# Nanobody substitutions against a DUF7674 family protein

The target is a DUF7674 family protein from Rhodocyclales, possibly a single domain of it.

Target sequence: MQTNAEFFRDARSKFPSLTEKADFHHLKYWGETPSEEQDSYSWFESVARALNSEMKREAYVKETRDFFAYVATILGNSSTEVQNCIDVAFVENLFWEVSPTKAGPYWALLPKSLQELYVDFHHRTPL

Starting nanobody, numbered sequentially along the chain: QVQLVESGGGLVQPRGSLRLSCAASGFIFKYRQMSWYRQAPGKEREMVSTIQGSGSKTNYSDSVKGRFTISRDNAKNTVYLHMNSLKPEDTAVYYCNAGSFGRFPWGQGTQVTVSS

The two are predicted to dock like this:
């Protein structure tokens, strides 16, 4: 995975249900639907918002696990550009305003490589 | 070390204008969405405006829509807030931070006072 545009296309193709959720949060926050040309980075902030919303509802567990595994695979096989997007746009924003109790089951599903990115930035877990 | 330094505040008349600046260092600025917040005495800090890393999209609180404009210069690692049609209720300390969530340590802020 060499560019955020490639990552954007691939994630949307493989995760259409999550894409619908992320596009809803993106539209609500920014006032426009995402475009590859302008939003390939910022859309992953919207993916994090969508997943945080599902965590607060204690829902979407299997789909979240599958997406976490996918992102960890991309992290290991990607350019510095895509790695930075995963770290800063996605992982840094996970668990925002999710209570420790509700975060726990999702943190347990987050692969170690992604947990390390989170702890490196936040200096704590979300628990 | 992350640093966010706000400047440009002051005392203005109602309906006046000010332009705030925020100089950022210690992180990769061009990818991060940046936000302005404000805190009036006795109130919680609130989001005022946010801008995407590219500068292509913005968001504003309802209280400032149509009066304030956020912009950025990625070559200078600086975000701006142009404030027009100022009201006494805009009186606050203004802060910048990364993202809509305020992820970094807060700076000193810059005081904006709109005389009534």
């Amino acid at each position: 995975m060499q560019t955020n545009a490639e990552f954007f296309r691939d994630a949307r193709s493989k995760f259409p249900s999550l894409t619908e959720k992320a596009d809803f949060h993106h539209l609500k926050y920014w006032g426009e639907t995402p475009s590859e040309e302008q939003d390939s980075y910022s859309w992953f902030e919207s993916v994090a918002r969508a997943l945080n919303s599902e965590m607060k509802r204690e829902a979407y567990v299997k789909e979240t696990r599958d997406f976490f595994a996918y992102v960890a695979t991309i992290l290991g096989n990607s350019s510095t550009e895509v790695q930075n997007c995963i770290d800063v746009a996605f992982v840094e924003n996970l668990f925002w305003e999710v209570s420790p109790t509700k975060a726990g089951p999702y943190w347990a599903l987050l692969p170690k490589s992604l947990q390390e990115l989170y702890v490196d930035f936040h200096h704590r877990t979300p628990l | 070390q992350v640093q966010l330094v706000e400047s440009g505040g002051g005392l203005v008349q109602p309906r006046g204008s000010l332009r705030l600046s925020c100089a950022a260092s210690g992180f990769i600025f061009k990818y991060r969405q940046m936000s302005w917040y404000r805190q009036a005495p006795g109130k919680e800090r609130e989001m005022v405006s946010t801008i995407q890393g590219s500068g292509s999209k913005t968001n504003y609180s309802d209280s400032v829509k149509g009066r304030f404009t956020i912009s950025r210069d990625n070559a200078k690692n600086t975000v701006y807030l142009h404030m027009n049609s100022l009201k006494p209720e805009d009186t606050a300390v203004y802060y910048c931070n990364a993202g809509s969530f305020g992820r970094f340590p807060w700076g000193q802020g810059t005081q904006v006072t709109v005389s009534s």

All structures and binding effects described here are computed predictions, not experimental measurements.

## Variant 1: p.Ser100Lys

With p.Ser100Lys in CDR3, computed binding goes down. The original serine packs against target Tyr29 and hydrogen-bonds to it. The variant has no reliable pose, so its contacts are unknown, but a long, positive side chain may fit poorly near target Arg49.

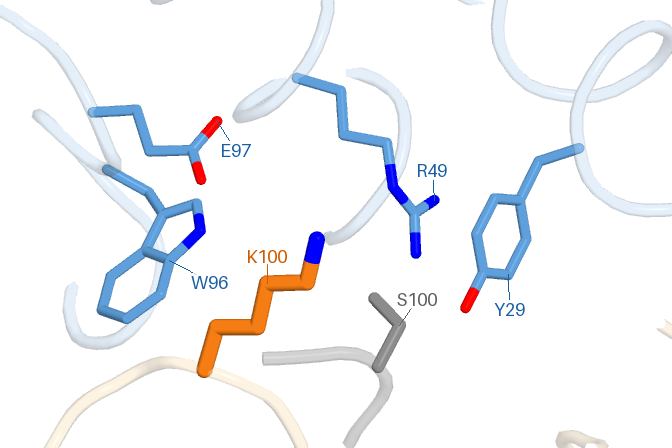
Binder p.Ser100Lys laid onto the earlier pose, with the old side chain in gray, the new one in orange, and target Tyr29, Arg49 and Trp96 in blue. Throughout, dashed lines are the polar contacts of just the one model drawn; only those that persist from model to model count as bonds in the text.

## Variant 2: p.Thr50Ile/p.Gln52Tyr

The CDR2 pair p.Thr50Ile/p.Gln52Tyr is predicted to bind much more weakly. Binder Thr50 rests on target Tyr29 and Trp30, while binder Gln52 packs against Trp30 and hydrogen-bonds to target Asp39 and Ser42. No dependable pose emerges. Tyrosine may be unable to reproduce the amide's bonds, although the two effects cannot be separated.

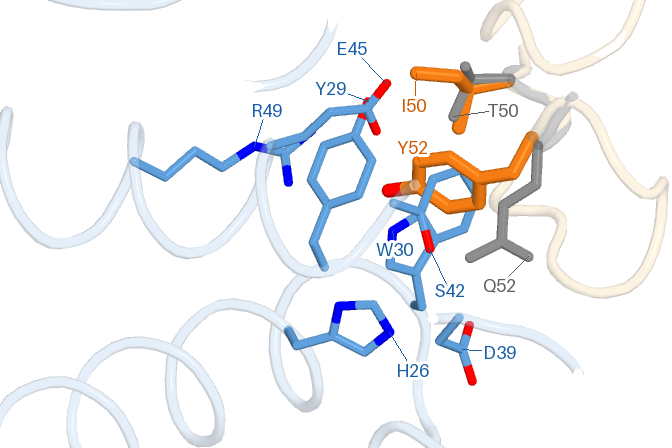
Binder p.Thr50Ile/p.Gln52Tyr laid onto the earlier pose, near target Tyr29, Trp30, Asp39 and Ser42.

## Variant 3: p.Phe101Val

The modelled interface deteriorates with p.Phe101Val in CDR3. Phenylalanine covers target Asn93 and Trp96, whereas valine reaches only Trp96. Binder Tyr31 and Phe104 also lose their packing on target Asn84 and Phe121, respectively. The smaller side chain probably leaves too much of this surface uncovered.

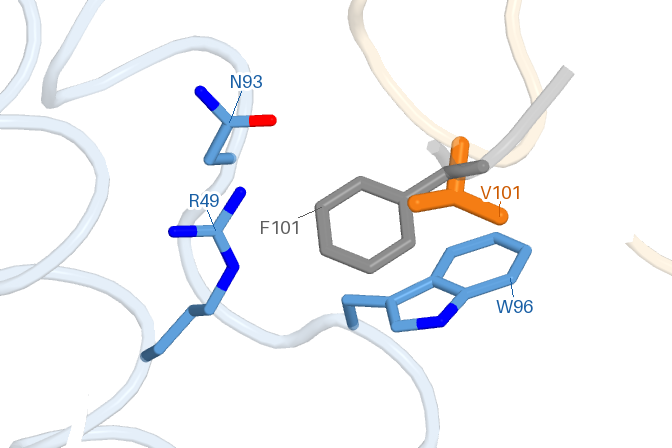
Binder p.Phe101Val with target Arg49, Asn93 and Trp96.

## Variant 4: p.Ser100Leu

p.Ser100Leu is expected to reduce affinity. Leucine packs against target Tyr29 and Arg49 but cannot make serine's hydrogen bond to Tyr29. Elsewhere, binder Arg103 gains a bond to target His122, and binder Lys57 loses one to the backbone of target Thr33. Together with the lysine result, this suggests that position 100 tolerates bulk poorly.

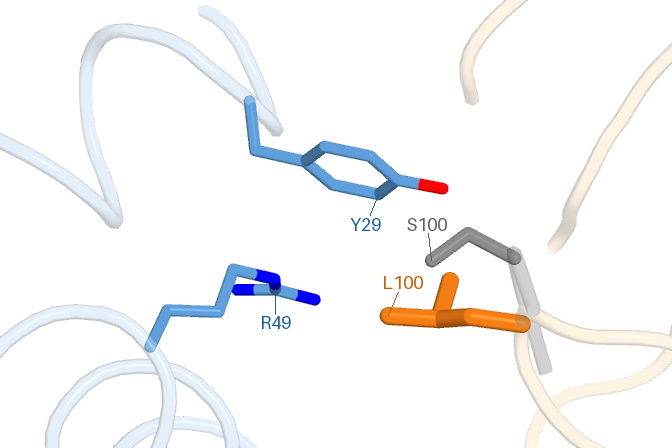
Binder p.Ser100Leu with target Tyr29 and Arg49.

## Variant 5: p.Thr50Leu

Computed binding is essentially unchanged by p.Thr50Leu. Like threonine, leucine lies against target Tyr29 and Trp30, so an aliphatic side chain seems adequate on these rings. Binder Ser100 gains hydrogen bonds to target Arg49 and Asn93 without a net benefit. The starting sequence remains the best design so far.

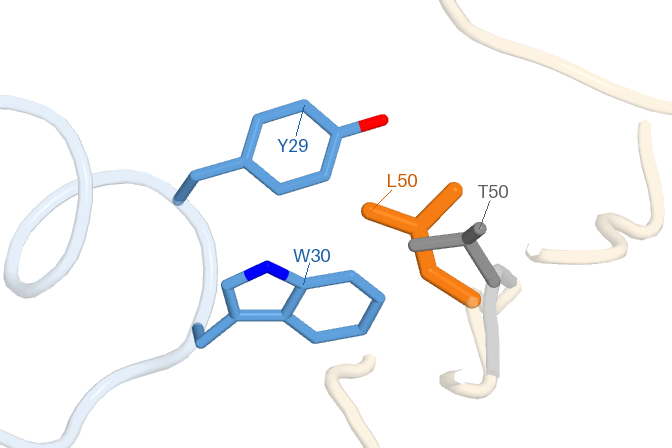
Binder p.Thr50Leu with target Tyr29 and Trp30.

## Variant 6: p.Thr50Tyr/p.Gln52Trp

With p.Thr50Tyr/p.Gln52Trp, the modelled interface deteriorates sharply. The complex cannot be placed with confidence. Two large rings may crowd the space around target Trp30, and the binder gives up the amide that bonds to target Asp39 and Ser42.

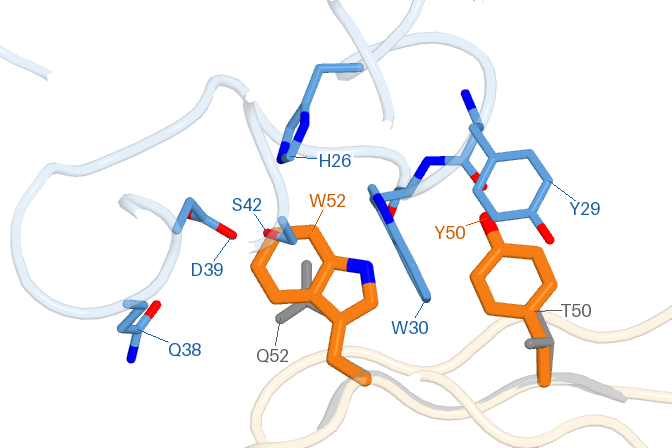
Binder p.Thr50Tyr/p.Gln52Trp laid onto the earlier pose, near target Tyr29, Trp30, Asp39 and Ser42.

## Variant 7: p.Lys57Glu/p.Phe101Tyr

The combination p.Lys57Glu/p.Phe101Tyr is expected to hurt considerably. Binder Lys57, in CDR2, forms salt bridges with target Glu32 and Asp39, so glutamate would bring a negative charge to an acidic patch. Repulsion is a plausible cause, but the pose is unresolved, and the hydroxyl added at binder position 101 may also contribute.

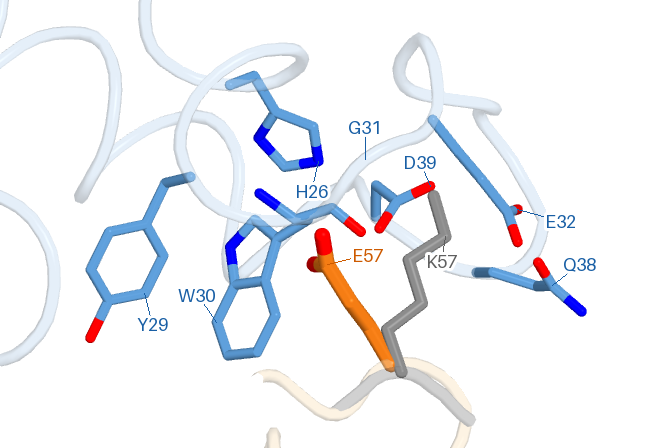
Binder p.Lys57Glu laid onto the earlier pose, near target Trp30, Glu32 and Asp39.

## Variant 8: p.Ile28Glu/p.Gln33Thr

Computed binding goes up with p.Ile28Glu/p.Gln33Thr in CDR1, and this becomes the best design so far. Binder Thr33 keeps glutamine's packing on target Trp30 and adds a hydrogen bond to target Glu45. Binder residue 28 only grazes target Asn84 in either form, which makes threonine the likelier contributor, though it is not tested alone.

Binder Thr50 gains a bond to target Tyr29, and binder Ser100 and Phe101 engage target Arg49. Packing on target Asn84 and Phe121 is lost.

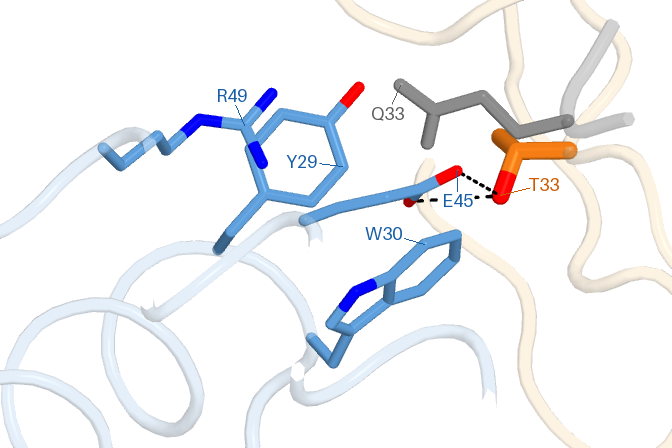
Binder p.Gln33Thr with target Tyr29, Trp30, Glu45 and Arg49.

## Variant 9: p.Lys57Arg

The nanobody carrying p.Lys57Arg is predicted to bind more tightly, and the substitution is carried forward. Arginine preserves the salt bridges with target Glu32 and Asp39 and the packing on Trp30. It trades lysine's bond to the backbone of target Thr33 for packing and a hydrogen bond with target Gln38. Its broad guanidinium group probably serves more of this polar patch at once.

Binder Thr33 and Ser35 also pick up target Tyr29, while binder Arg103 loses its bond to target Asn93.

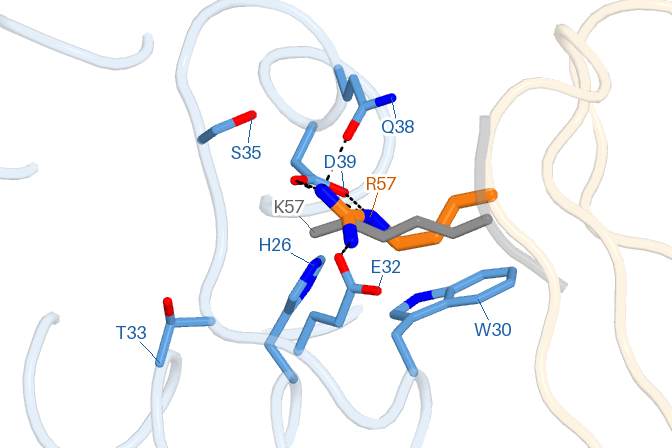
Binder p.Lys57Arg with target Trp30, Glu32, Gln38 and Asp39.

## Variant 10: p.Ser100Ala/p.Gly102Val

p.Ser100Ala/p.Gly102Val in CDR3 is expected to reduce affinity greatly. Binder residue 100 makes only marginal contact before and after, and Val102 adds packing on target Trp96. However, binder Thr33, Ser35 and framework Met47 all lose contact with target Tyr29. Replacing a flexible glycine with a branched residue may distort the loop, but neither substitution is isolated here.

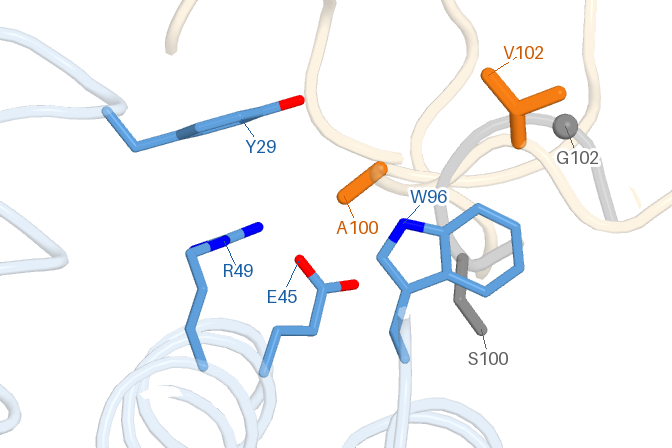
Binder p.Ser100Ala/p.Gly102Val, with the old binder laid onto the new pose, near target Tyr29, Glu45, Arg49 and Trp96.

## Variant 11: p.Arg57Tyr/p.Ser100Trp

Computed binding goes down steeply with p.Arg57Tyr/p.Ser100Trp. Binder Tyr57 reaches target His26 and hydrogen-bonds to Asp39, but the salt bridges are gone. Binder Trp100 packs against target Tyr29, Trp30 and Arg49, while binder Thr33, Ser35 and Met47 lose Tyr29. The added aromatic surface apparently cannot make up for these losses.

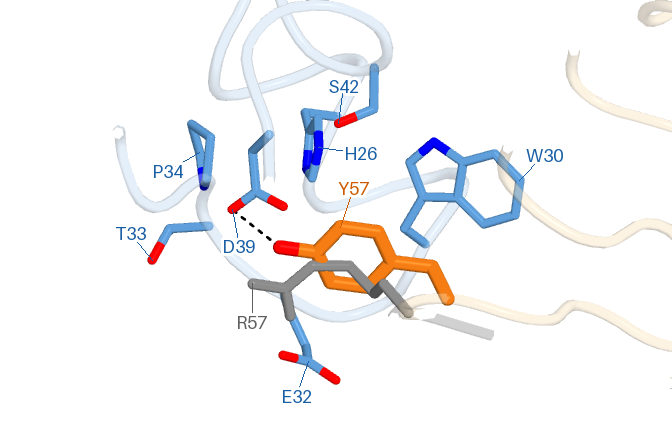
Binder p.Arg57Tyr with target His26, Trp30, Glu32 and Asp39.

## Variant 12: p.Thr33Asp/p.Arg57Lys

The variant p.Thr33Asp/p.Arg57Lys is predicted to bind far more weakly. Binder Asp33 stays on target Trp30 but replaces a hydrogen bond to target Glu45 with a close approach of like charges. Binder Lys57 keeps the salt bridges and loses target Gln38. The reversal of variant 9 probably explains part of the decline, with repulsion adding to it.

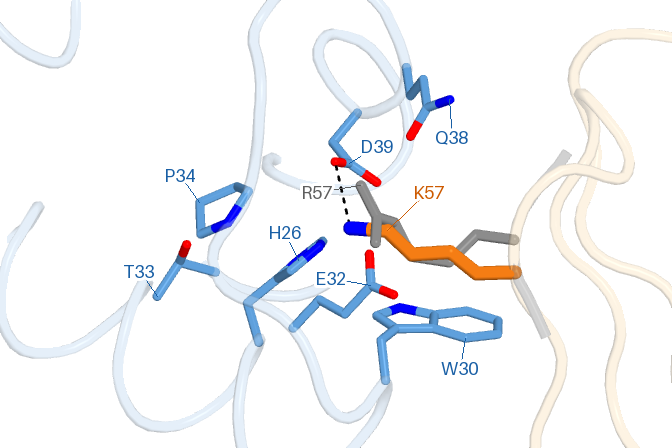
Binder p.Arg57Lys with target Trp30, Glu32, Gln38 and Asp39.

## Variant 13: p.Arg32Tyr/p.Ser100Ala

The modelled interface improves with p.Arg32Tyr/p.Ser100Ala, giving a new best design so far. In CDR1, Tyr32 keeps arginine's packing on target Val88 and exchanges the salt bridge with target Glu92 for packing and a hydrogen bond. Binder Arg103 now supplies a salt bridge to Glu92, and binder Phe101 extends to target Ala48.

Binder Ala100 settles against target Tyr29 and Glu45, with its backbone bonded to Arg49. The individual contributions are unknown, but alanine's presence here points to Val102 as the likelier problem in variant 10.

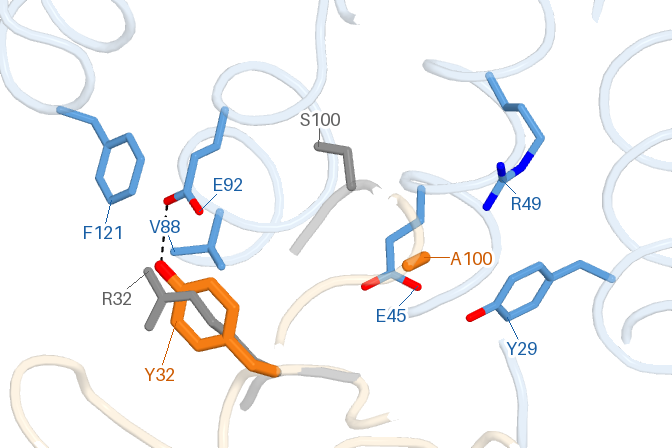
Binder p.Arg32Tyr/p.Ser100Ala, with the old binder laid onto the new pose, near target Tyr29, Glu45, Arg49, Val88 and Glu92.

## Variant 14: p.Thr33Val/p.Arg57Tyr

A large drop in affinity is expected from p.Thr33Val/p.Arg57Tyr. Valine resembles threonine in shape and still packs on target Trp30, but has no hydroxyl for target Glu45. Binder Tyr57 retains packing without salt bridges to target Glu32 and Asp39. The pose shifts, and binder Tyr32 loses its bond to target Glu92. Shape alone seems insufficient at one or both positions.

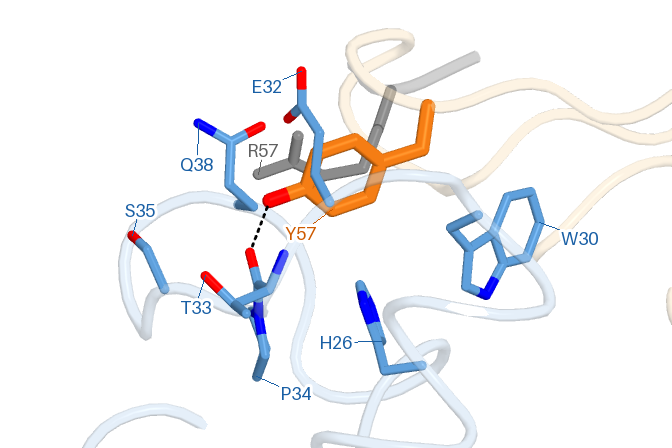
Binder p.Arg57Tyr with target His26, Trp30, Glu32 and Gln38.

## Variant 15: p.Thr50Tyr/p.Phe101Leu

With p.Thr50Tyr/p.Phe101Leu, computed binding goes down markedly. Binder Thr50 hydrogen-bonds to target Tyr29 in the best design so far, and binder Phe101 spans target Ala48, Arg49, Asn93 and Trp96. The variant yields no trustworthy pose. Crowding at position 50, reduced coverage at 101, or both could be responsible.

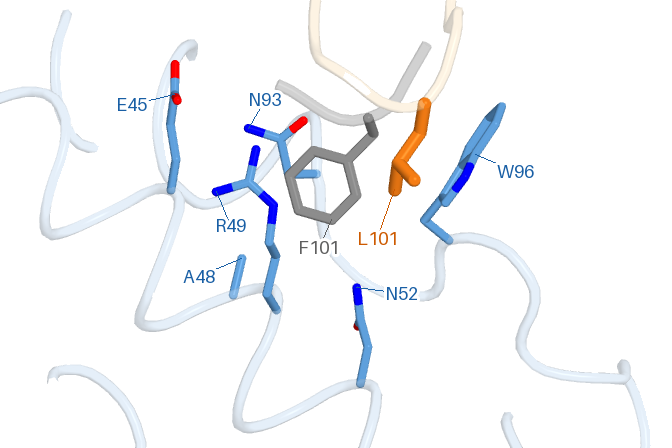
Binder p.Phe101Leu with target Ala48, Arg49, Asn93 and Trp96.

## Variant 16: p.Ile51Met

p.Ile51Met in CDR2 is expected neither to help nor to hurt appreciably, and it is not retained. Both side chains merely brush target Trp30, consistent with a minor role at the interface. Binder Phe101 gains packing on target Glu45 without evident benefit.

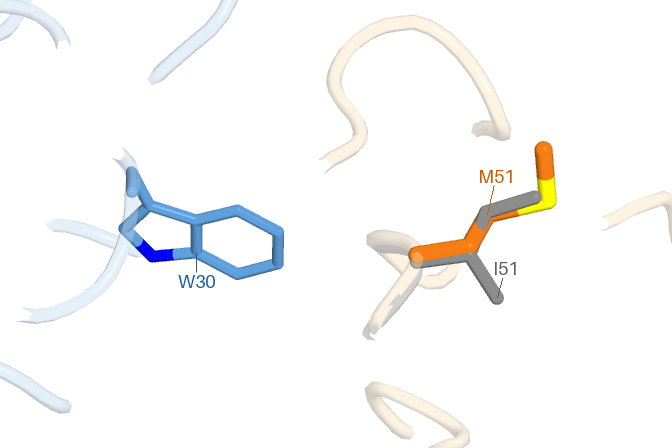
Binder p.Ile51Met with target Trp30.

## Variant 17: p.Thr33Asn/p.Thr50Ala

The modelled interface deteriorates substantially with p.Thr33Asn/p.Thr50Ala. Binder Asn33 hydrogen-bonds to target Ser42 and Glu45 but leaves Trp30 for Tyr41. Binder Ala50 hardly reaches target Tyr29 and Trp30 and cannot bond to Tyr29. The pose moves, and binder Tyr31 and Tyr32 lose hydrogen bonds. New polar contacts probably cannot replace close packing on the Tyr29 and Trp30 rings.

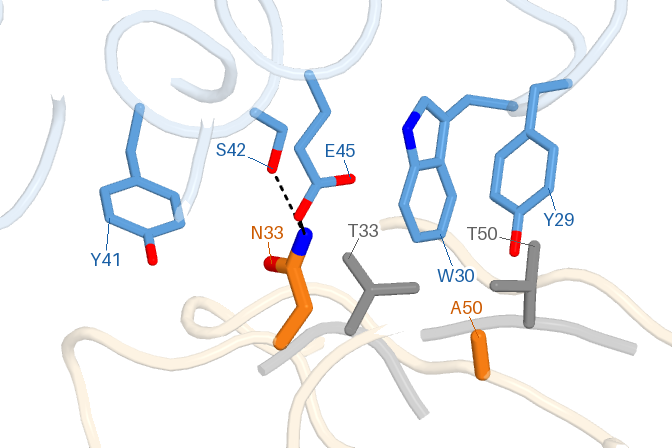
Binder p.Thr33Asn/p.Thr50Ala with target Tyr29, Trp30, Tyr41, Ser42 and Glu45.

## Variant 18: p.Thr33Asp/p.Arg57Lys

Applied to the design that now carries Tyr32 and Ala100, p.Thr33Asp/p.Arg57Lys is predicted to bind much more weakly. Binder Asp33 leaves target Trp30 and bonds to Ser42, yet still lies close to the negative Glu45. Binder Lys57 keeps the salt bridges but loses target Gln38, and binder Ser35, Met47 and Thr50 lose contacts with target Tyr29. The agreement with variant 12 suggests that the penalty holds in either background.

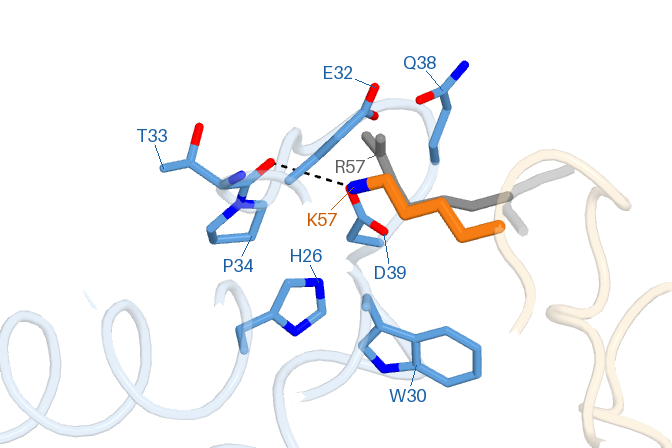
Binder p.Arg57Lys with target Trp30, Glu32, Gln38 and Asp39.

## Final design and preferences of the target

The best design overall is variant 13, which carries p.Ile28Glu/p.Arg32Tyr/p.Gln33Thr/p.Lys57Arg/p.Ser100Ala. It is predicted to bind far more tightly than the starting nanobody, with a confidently modelled interface.

Final sequence: QVQLVESGGGLVQPRGSLRLSCAASGFEFKYYTMSWYRQAPGKEREMVSTIQGSGSRTNYSDSVKGRFTISRDNAKNTVYLHMNSLKPEDTAVYYCNAGAFGRFPWGQGTQVTVSS

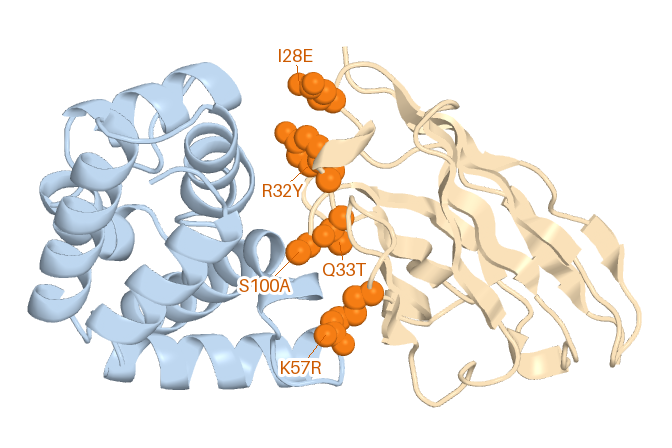
The final complex, with the target in pale blue, the binder in pale orange and the side chains that differ from the start as orange spheres.

The predictions favor compact side chains around target Tyr29 and Trp30. These are threonine at binder position 33, which also bonds to target Glu45, threonine at 50, where leucine is tolerated in the starting design, and alanine or serine at 100. Binder Ser35, Met47 and Asn59 complete this patch.

The acidic region at target Glu32 and Asp39 favors a positive residue at binder position 57, arginine over lysine, with binder Gln52 bonding to target Asp39 and Ser42. On the other side, the models favor the ring of binder Phe101 across target Asn93 and Trp96, with binder Tyr32 and Arg103 sharing target Glu92.

The predictions argue against bulk at binder position 100 and valine at 101. On the less direct evidence of paired substitutions, they also disfavor aromatic residues at 50, 52 or 57, alanine at 50, valine in place of Gly102, and acidic residues at 33 or 57, where they would face the target's own carboxylates.